Target sequence: MPAPRVHSFALTPHPATPSRAVRAVGGRVSPVPGGMLVTYVLEGDLDRVRVPETKAPGFADDLWRHTCCEAFVAVRGEPGYCEFNFSPSGEWAVYRFKRPRERQDLDAGCDREALDPHVTVCRSGDRLELDAVMRLDRLSPGCLGAHVRLGLSAVVEDRDGALSYWALRHPLDAPDFHHPEAFALELDEVRD

Starting binder sequence: RKFGLSSDEAEELFFLFKIFLRFFKKNQKNPEVREIYKKIYNAGNSGDFEKMFELLYEFFKKFL

This is the structural model for those sequences.
Amino acid sequence: MPAPRVHSFALTPHPATPSRAVRAVGGRVSPVPGGMLVTYVLEGDLDRVRVPETKAPGFADDLWRHTCCEAFVAVRGEPGYCEFNFSPSGEWAVYRFKRPRERQDLDAGCDREALDPHVTVCRSGDRLELDAVMRLDRLSPGCLGAHVRLGLSAVVEDRDGALSYWALRHPLDAPDFHHPEAFALELDEVRD
Amino acid sequence: RKFGLSSDEAEELFFLFKIFLRFFKKNQKNPEVREIYKKIYNAGNSGDFEKMFELLYEFFKKFL
Repeated sequence: MPAPRVHSFALTPHPATPSRAVRAVGGRVSPVPGGMLVTYVLEGDLDRVRVPETKAPGFADDLWRHTCCEAFVAVRGEPGYCEFNFSPSGEWAVYRFKRPRERQDLDAGCDREALDPHVTVCRSGDRLELDAVMRLDRLSPGCLGAHVRLGLSAVVEDRDGALSYWALRHPLDAPDFHHPEAFALELDEVRD
Repeated sequence: RKFGLSSDEAEELFFLFKIFLRFFKKNQKNPEVREIYKKIYNAGNSGDFEKMFELLYEFFKKFL
């Protein structure tokens, strides 16, 4: 089995939404059999960040209204993509899109609850880490053996309610994580 | 001679193991989790890093 390759990443805050609380958002992502593991790292004055309180793990909409880590997965050469949202609360979401912001249903055989990313959060000093698992094999078996483009992003809510939008790349003058040019990390094939 | 990790392999192993340990801390009352922890630990101690990768991948597929 060839050695897996972990990729370090750094996110940039959109210039229209600067953060006073967080000085850096980054992390690591690695393909693993069946999907990807990701860790996001938020560094800064975490007392000035609203971190959602722990809740029962489960699917929830609108997680991006609060501090939330996100991943967008597109198979190279195919239209459409999937969005994963990871809340520090342990809540999560997964959506499929045929075009930017045009939703479609998950594949007919897909068990949504099997996509649970098992969000884990560790906080120490000025650092918050969030781990998640993206089971791409459970989302769409056709993605196995394919090369993927990955958009990585985060929404950070300050204690006064202001949101900052962090991404690999910001192609527009306003935040737009769904923009195809924001999917700036290419990974080798997803393994079986 | 079967051992020798490239720097990329070592980074990957550390990344996987760190995530595993966080899961272990939350789930160590589960006897299956304790059992696979012992196997991963033993593989690492014996320097059998190929086995350690295999066990970590099996763990992620089984529990996550």

The target was a DOMON-like domain-containing protein from Pseudomonadota, and the site was a surface of strands bordered by loops. All structures and binding effects described here were computed, and none was measured in the laboratory.

In the starting minibinder, helix 1 placed Glu12 against the target's Pro4, Val6 and Ser30, and Phe15 and Ile19 against target Leu37. Binder Glu11 formed a salt bridge with target Arg28, while binder Lys18 and Arg22 faced an acidic patch made of target Glu129 and Asp131. Helix 3 and the binder's tail reached the target's Pro33, Leu37, His118, Arg135 and Arg138. Each step mutated the baseline, the best binder so far, and changed several positions together, so explanations for individual residues are inferences.

Step 1 introduced E12F, R22N and F63Q, and the binder ended up with far worse predicted binding. Phe12 spread onto target Ala3 and Val32 but could not keep the glutamate's hydrogen bonds to Val6 and Ser30. Neutral Asn22 made hydrogen bonds to target Glu129 and Asp131 in place of salt bridges, probably a poor exchange at an acidic patch. Position 63 remained peripheral.

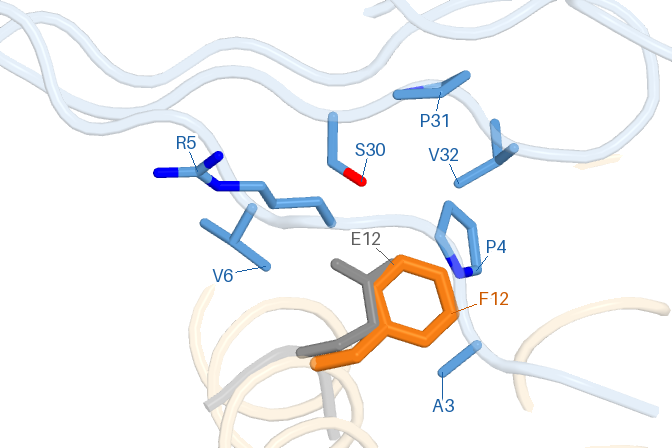
E12F near target Pro4, Val6, Ser30 and Val32, with the old side chain gray, the new one orange and target residues blue. Here and below, any dashes link polar atoms that lie close in one sampled model; the description keeps to bonds found in a majority of the models.

After I19S, K26T and F53W in step 2, the binder was expected to bind much more loosely. Ser19 still touched target Leu37 but no longer reached Asp131, and it put a polar hydroxyl beside a hydrophobic side chain. Thr26 lost an already faint contact, while Trp53 met target Pro4 as phenylalanine had.

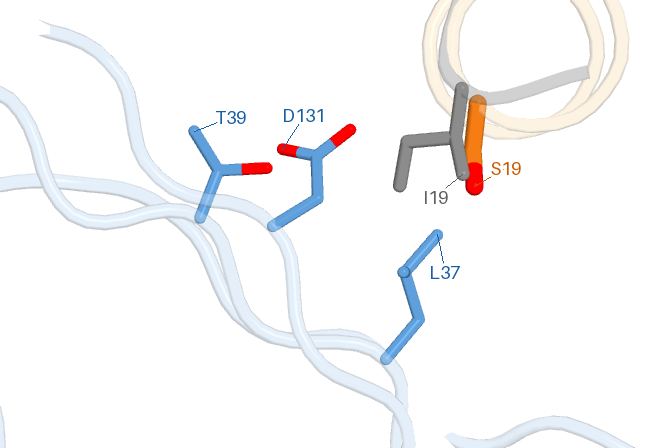
I19S with target Leu37, Thr39 and Asp131.

Following E12Y, I19A and F53Q in step 3, predicted binding was enhanced. Tyr12 lay against target Ala3, Pro4, Val6 and Ser30 and hydrogen-bonded to the Pro31 backbone, suggesting that this partly nonpolar corner suited a ring with a polar tip. Ala19 kept the contact with target Leu37 without serine's hydroxyl, and Gln53 let go of target Pro4. This variant became the baseline.

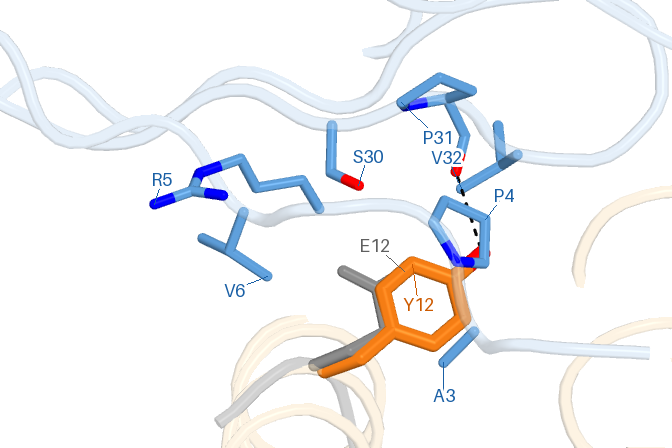
E12Y with target Ala3, Pro4, Val6, Ser30 and Pro31.

Step 4 made K2R, F15Y and F23Y, and computed affinity stayed at about the baseline level. Tyr15 gained hydrogen bonds to the backbone of target Arg28, Leu37 and Thr39 and to the Thr39 side chain. The loss of binder Lys18's salt bridge to target Glu129 may have offset them. Arg2 stayed off the interface and Tyr23 only grazed it. The mutations were not retained.

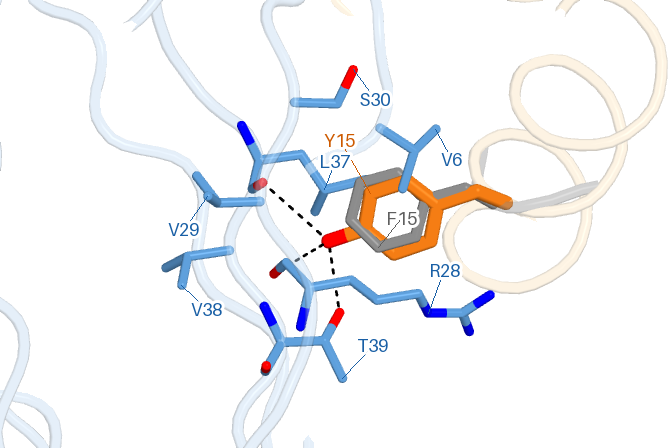
F15Y with target Arg28, Ser30, Leu37 and Thr39.

The step 5 binder, carrying Y12F, A19K and F63N, was predicted to underperform the baseline by a wide margin. Phe12 preserved the ring contacts but lost the hydrogen bond to target Pro31. Lys19 gained a salt bridge to target Asp131 and hydrogen bonds to His118 and Thr120, and Asn63 remained marginal. The contacts did not explain so large a decline, although confining a charged lysine beside target Leu37 may have been costly.

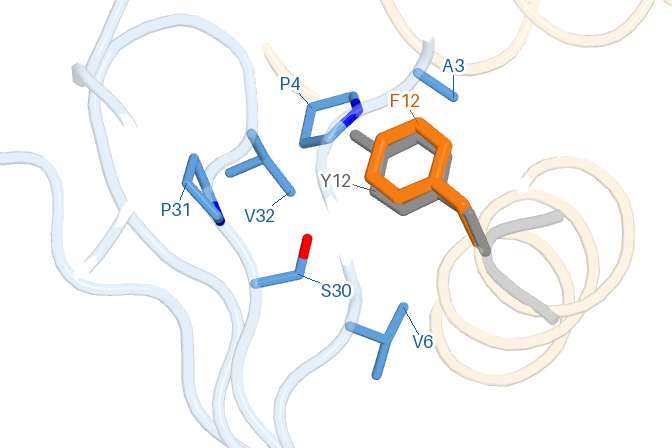
Y12F with target Pro4, Val6, Ser30 and Pro31.

In step 6, the modelled interaction of the Y37R, G44K, Y57E and K61R variant roughly kept the strength of the baseline. Binder positions 37 and 44, in helix 2, did not engage the target. Glu57 and Arg61 both still rested against target Pro33, so that contact apparently needed no aromatic ring. Arg61 added a backbone hydrogen bond to target Arg135, while binder Tyr12 lost its bond to target Pro31. The baseline was unchanged.

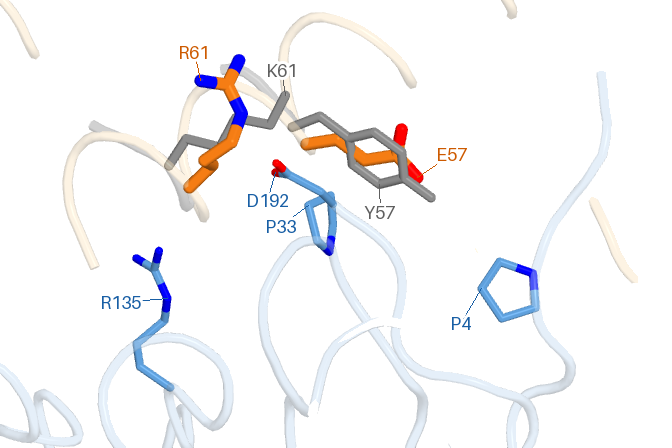
K61R and Y57E with target Pro33, Arg135 and Asp192.

With Y12S, A19D, K26H and F60I in step 7, predicted binding ended up far worse. Ser12 was too small to cover the target's Pro4 corner. Asp19 paired with target Arg28 but also approached the like charge of Asp131. His26 lost a hydrogen bond to the target Val119 backbone, and Ile60 moved from target Leu37 and Val133 to Val32 and Pro33. The binder shifted as a whole, and its Glu11 lost the salt bridge to target Arg28.

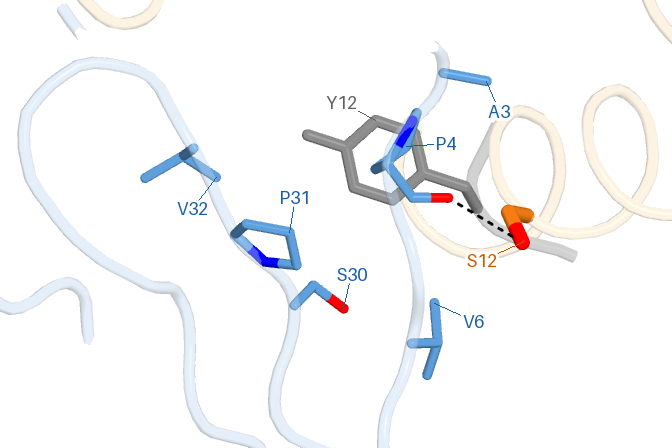
Y12S with target Ala3, Pro4, Val6 and Pro31.

After E11D, L16Y, F63L and L64A in step 8, the binder was expected to bind much more loosely. The shorter Asp11 kept the salt bridge to target Arg28 but lost Val6, and Ala64 gave up target His118 for Arg135. Binder Lys18 also lost target Glu129. Tyr16 gained contacts with target Pro31, Val32 and Leu37, and Leu63 settled against His118, so the contacts alone did not account for the size of the drop.

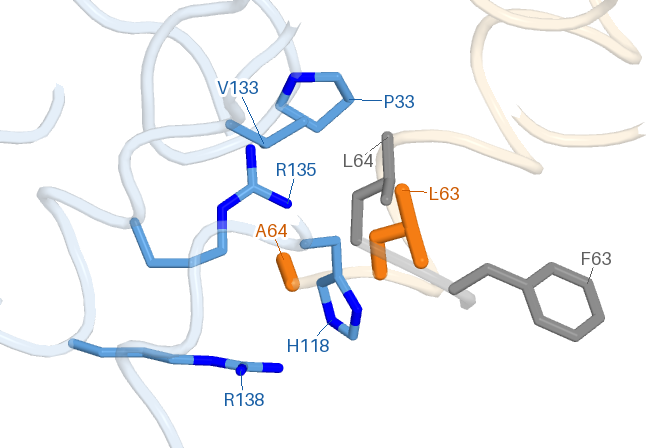
L64A and F63L with target His118, Val133, Arg135 and Arg138, with the old binder overlaid on the new pose.

Following K26R, F60Y and L64I in step 9, predicted binding was essentially unaltered. Tyr60 covered target Leu37 and Val133 as phenylalanine had. Ile64 kept target His118 and added Val133, while Arg26 lost the hydrogen bond to the target Val119 backbone. These conservative exchanges appeared to be tolerated but were not carried forward.

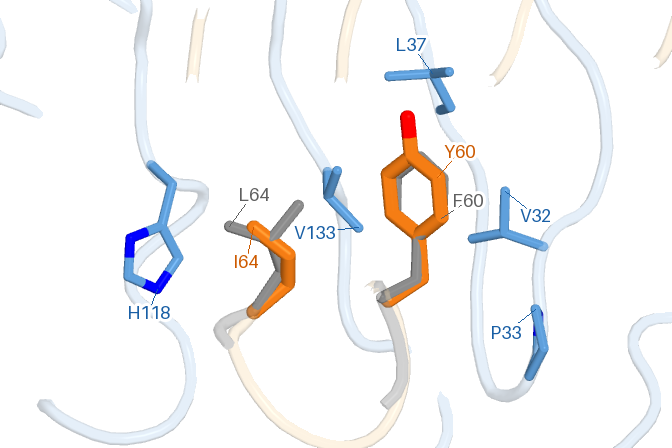
L64I and F60Y with target Leu37, His118 and Val133.

Step 10 made K18F, A19L and Y57H, and computed affinity diminished versus the baseline. Phe18 could not replace the lysine's salt bridge to target Glu129. Leu19 reached target Asp131, bringing a nonpolar group against a charge, and His57 stayed on target Pro33. Binder Glu11 and Tyr12 also lost their polar links to target Arg28 and Pro31, which may have outweighed a new salt bridge from binder Lys61 to target Asp192.

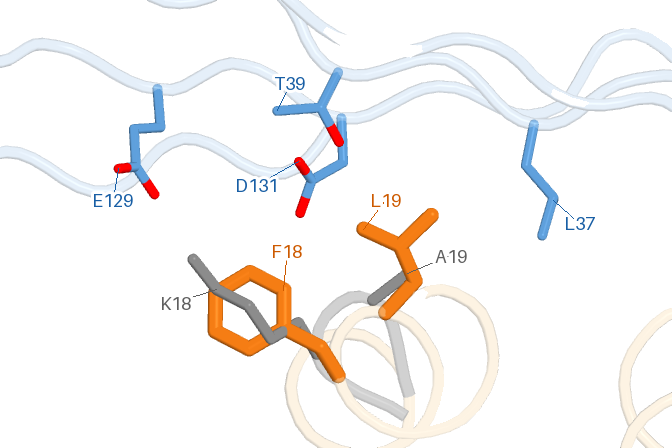
A19L and K18F with target Leu37, Glu129 and Asp131.

The step 11 binder, carrying Y12S, K18N, K26N and F60W, was predicted to underperform the baseline. Ser12 again only brushed target Pro4 and Val6. The shorter, neutral Asn18 and Asn26 lost the lysines' links to target Glu129 and Val119, respectively. Trp60 preserved the contacts with target Leu37 and Val133, so the cost more likely lay in helix 1.

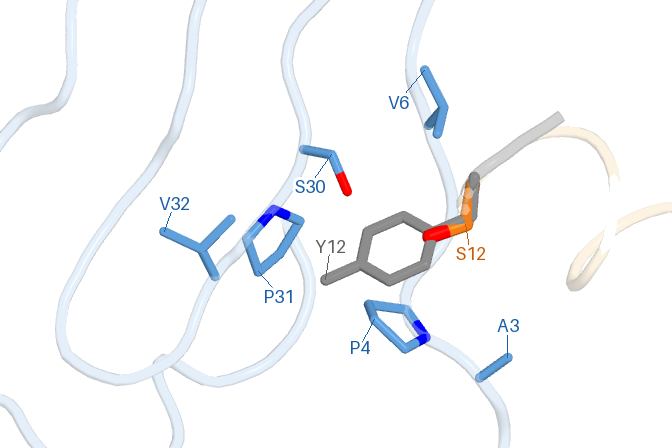
Y12S with target Pro4, Val6, Ser30 and Pro31.

In step 12, the modelled interaction of the F15V, L16I, F60L and K61Q variant lost much of its strength. Phe15 had spanned target Val6, Arg28, Val29, Ser30 and Leu37, whereas the small Val15 reached only Arg28. Leu60, like isoleucine earlier, left target Leu37 and Val133 for Val32 and Pro33. Ile16 made only light contact, and Gln61 stayed on target Pro33. Removing the rings at binder positions 15 and 60 probably left the hydrophobic center poorly covered.

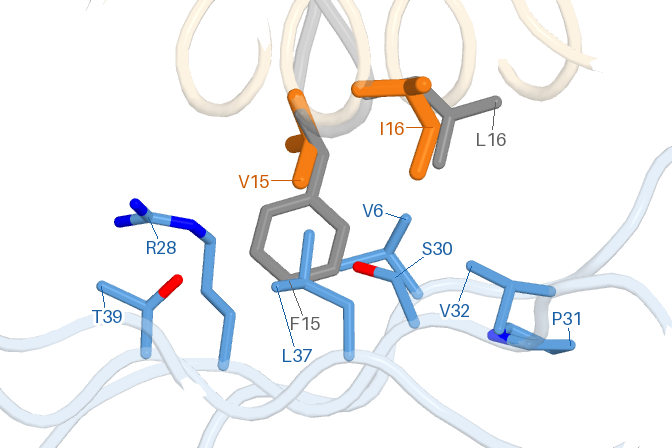
F15V and L16I with target Val6, Arg28, Ser30, Val32 and Leu37.

With Y12M, F15M, F60Y and K61F in step 13, predicted binding ended up far worse. Met12 lost target Ala3, Val6 and Pro31, and Met15 lost target Val6 and Val29, suggesting that flexible chains could not substitute for flat rings. Tyr60 moved off target Leu37 and Val133 toward Val32, Pro33 and Arg135, while Phe61 kept the Pro33 contact.

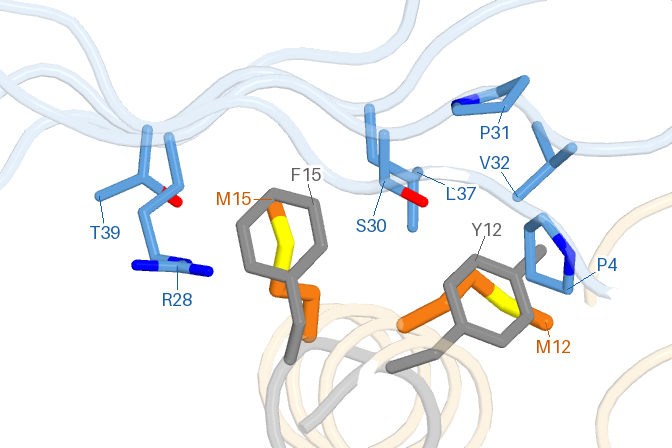
F15M and Y12M with target Pro4, Arg28, Ser30 and Leu37.

After D8E, F15Y, Y57E and F60Y in step 14, the binder was expected to bind more tightly. Tyr15 again hydrogen-bonded to target Arg28, Leu37 and Thr39 while keeping the ring's contacts. Glu57 stayed on target Pro33, Tyr60 covered Leu37 and Val133, and Glu8 just reached Ala3. Binder Leu16 drew closer to target Val32 and Leu37, although binder Tyr12 and Lys18 lost their polar links to target Pro31 and Glu129. F15Y, Y57E and F60Y had each appeared in a neutral step, so no single mutation could be credited. This variant became the baseline.

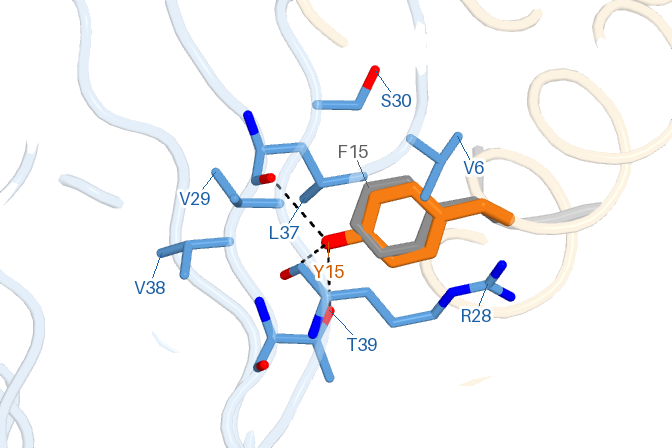
F15Y with target Val6, Arg28, Leu37 and Thr39.

Following E11Q, Y12A, E57Y and K61E in step 15, predicted binding was greatly reduced. Neutral Gln11 lost the salt bridge to target Arg28, and Ala12 vacated the Pro4 corner, touching only target Pro31. In this baseline, binder Lys61 paired with target Asp137 and Asp192, and reversing its charge removed those links. Tyr57 simply kept the contact with target Pro33.

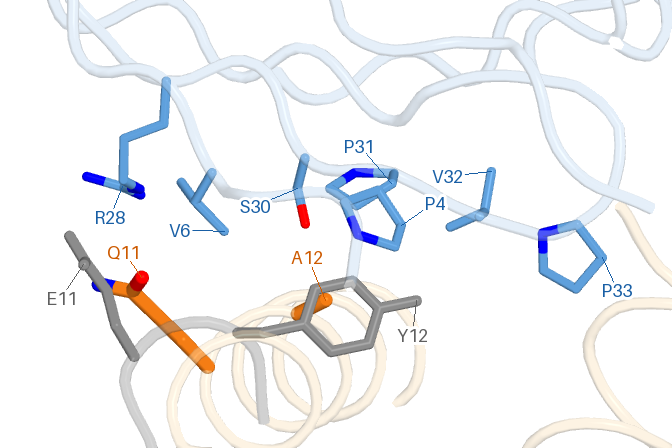
Y12A and E11Q with target Pro4, Val6, Arg28 and Pro31.

Step 16 made E8D, Y12E, Y15F and K61R, and computed affinity diminished versus the baseline. Glu12 touched target Pro4 and Val6 but lost Ala3 and Ser30. Phe15 covered the same surface as tyrosine without its hydrogen bonds. Arg61, although still positive, did not keep the salt bridges to target Asp137 and Asp192, and Asp8 fell out of contact.

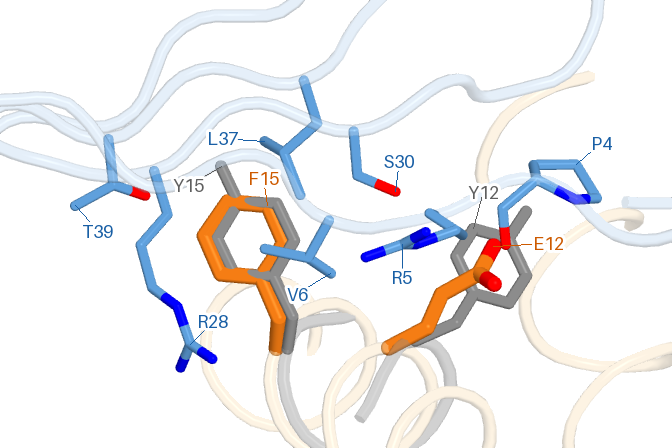
Y15F and Y12E with target Pro4, Val6, Arg28, Leu37 and Thr39.

The step 17 binder, carrying E9Q, E11A, Y15F and A19D, was predicted to underperform the baseline severely. Ala11 lost the salt bridge to target Arg28, and Phe15 again lacked the hydroxyl's bonds. Asp19 sat against hydrophobic target Leu37 and close to Asp131, where repulsion was likely. A firmer contact between Gln9 and target Ala3 apparently offered little compensation.

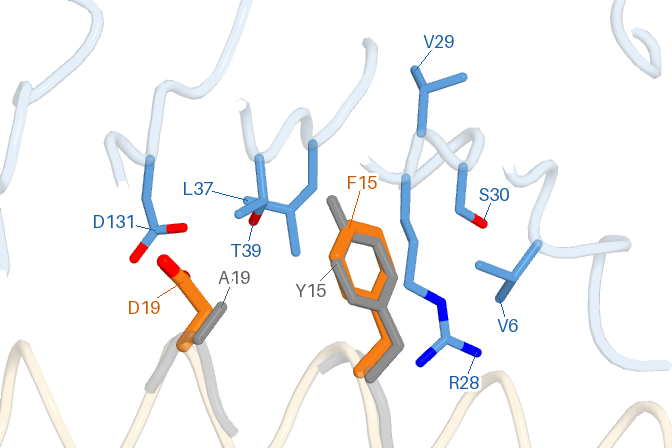
Y15F and A19D with target Arg28, Leu37, Thr39 and Asp131.

In step 18, the modelled interaction of the F23Y, N45K and K61R variant lost strength against the baseline. Neither Tyr23 nor Lys45 engaged the target, and Arg61 again failed to pair with target Asp137 and Asp192. K61R had been tolerated in step 6, when the baseline lacked those salt bridges, so their loss was a plausible cause. Binder Leu16 and Lys26 also lost contacts with target Leu37 and Val121, respectively.

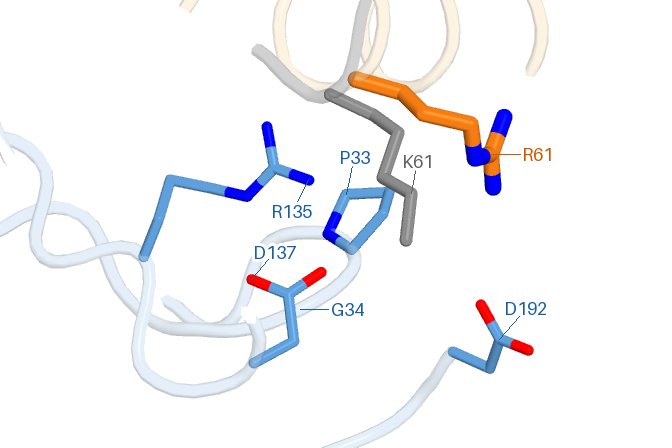
K61R with target Pro33, Arg135, Asp137 and Asp192.

The best design overall came from step 14 and carried D8E, E12Y, F15Y, I19A, F53Q, Y57E and F60Y. It was predicted to bind better than the starting binder, and its interface was modelled with confidence.

Final binder sequence: RKFGLSSEEAEYLFYLFKAFLRFFKKNQKNPEVREIYKKIYNAGNSGDFEKMQELLEEFYKKFL

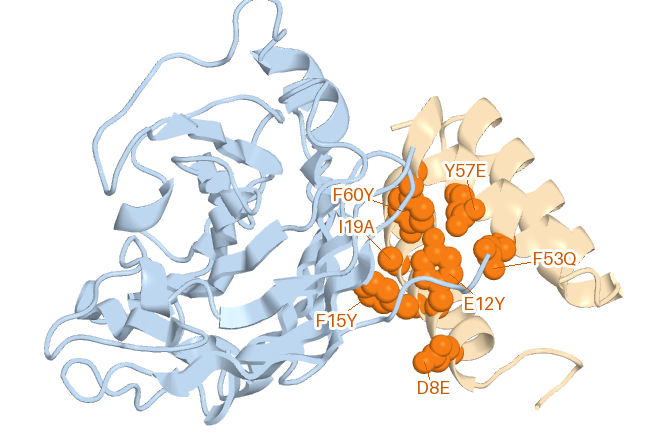
The final complex, with the target pale blue, the binder pale orange and side chains that differ from the start as orange spheres.

Overall, the predictions favored an aromatic center on the binder: tyrosine at position 12 over the target's Pro4 corner, tyrosine at 15 bonding to the strands at target Arg28 and Thr39, and a ring at 60 over target Leu37 and Val133. Beside that center they favored a small, nonpolar alanine at binder position 19, with Leu16 and a bulky aliphatic residue at 64 extending the hydrophobic contact.

Around the edge, they favored complementary charges: binder Glu11 for target Arg28, binder Arg22 for target Glu129 and Asp131, and binder Lys61 for target Asp137 and Asp192. Binder position 57 accepted either tyrosine or glutamate, and helix 2 made no lasting contact where it was mutated. The predictions disfavored variants that replaced the central rings with small or flexible side chains, placed a polar or charged residue at binder position 19, or removed those edge charges.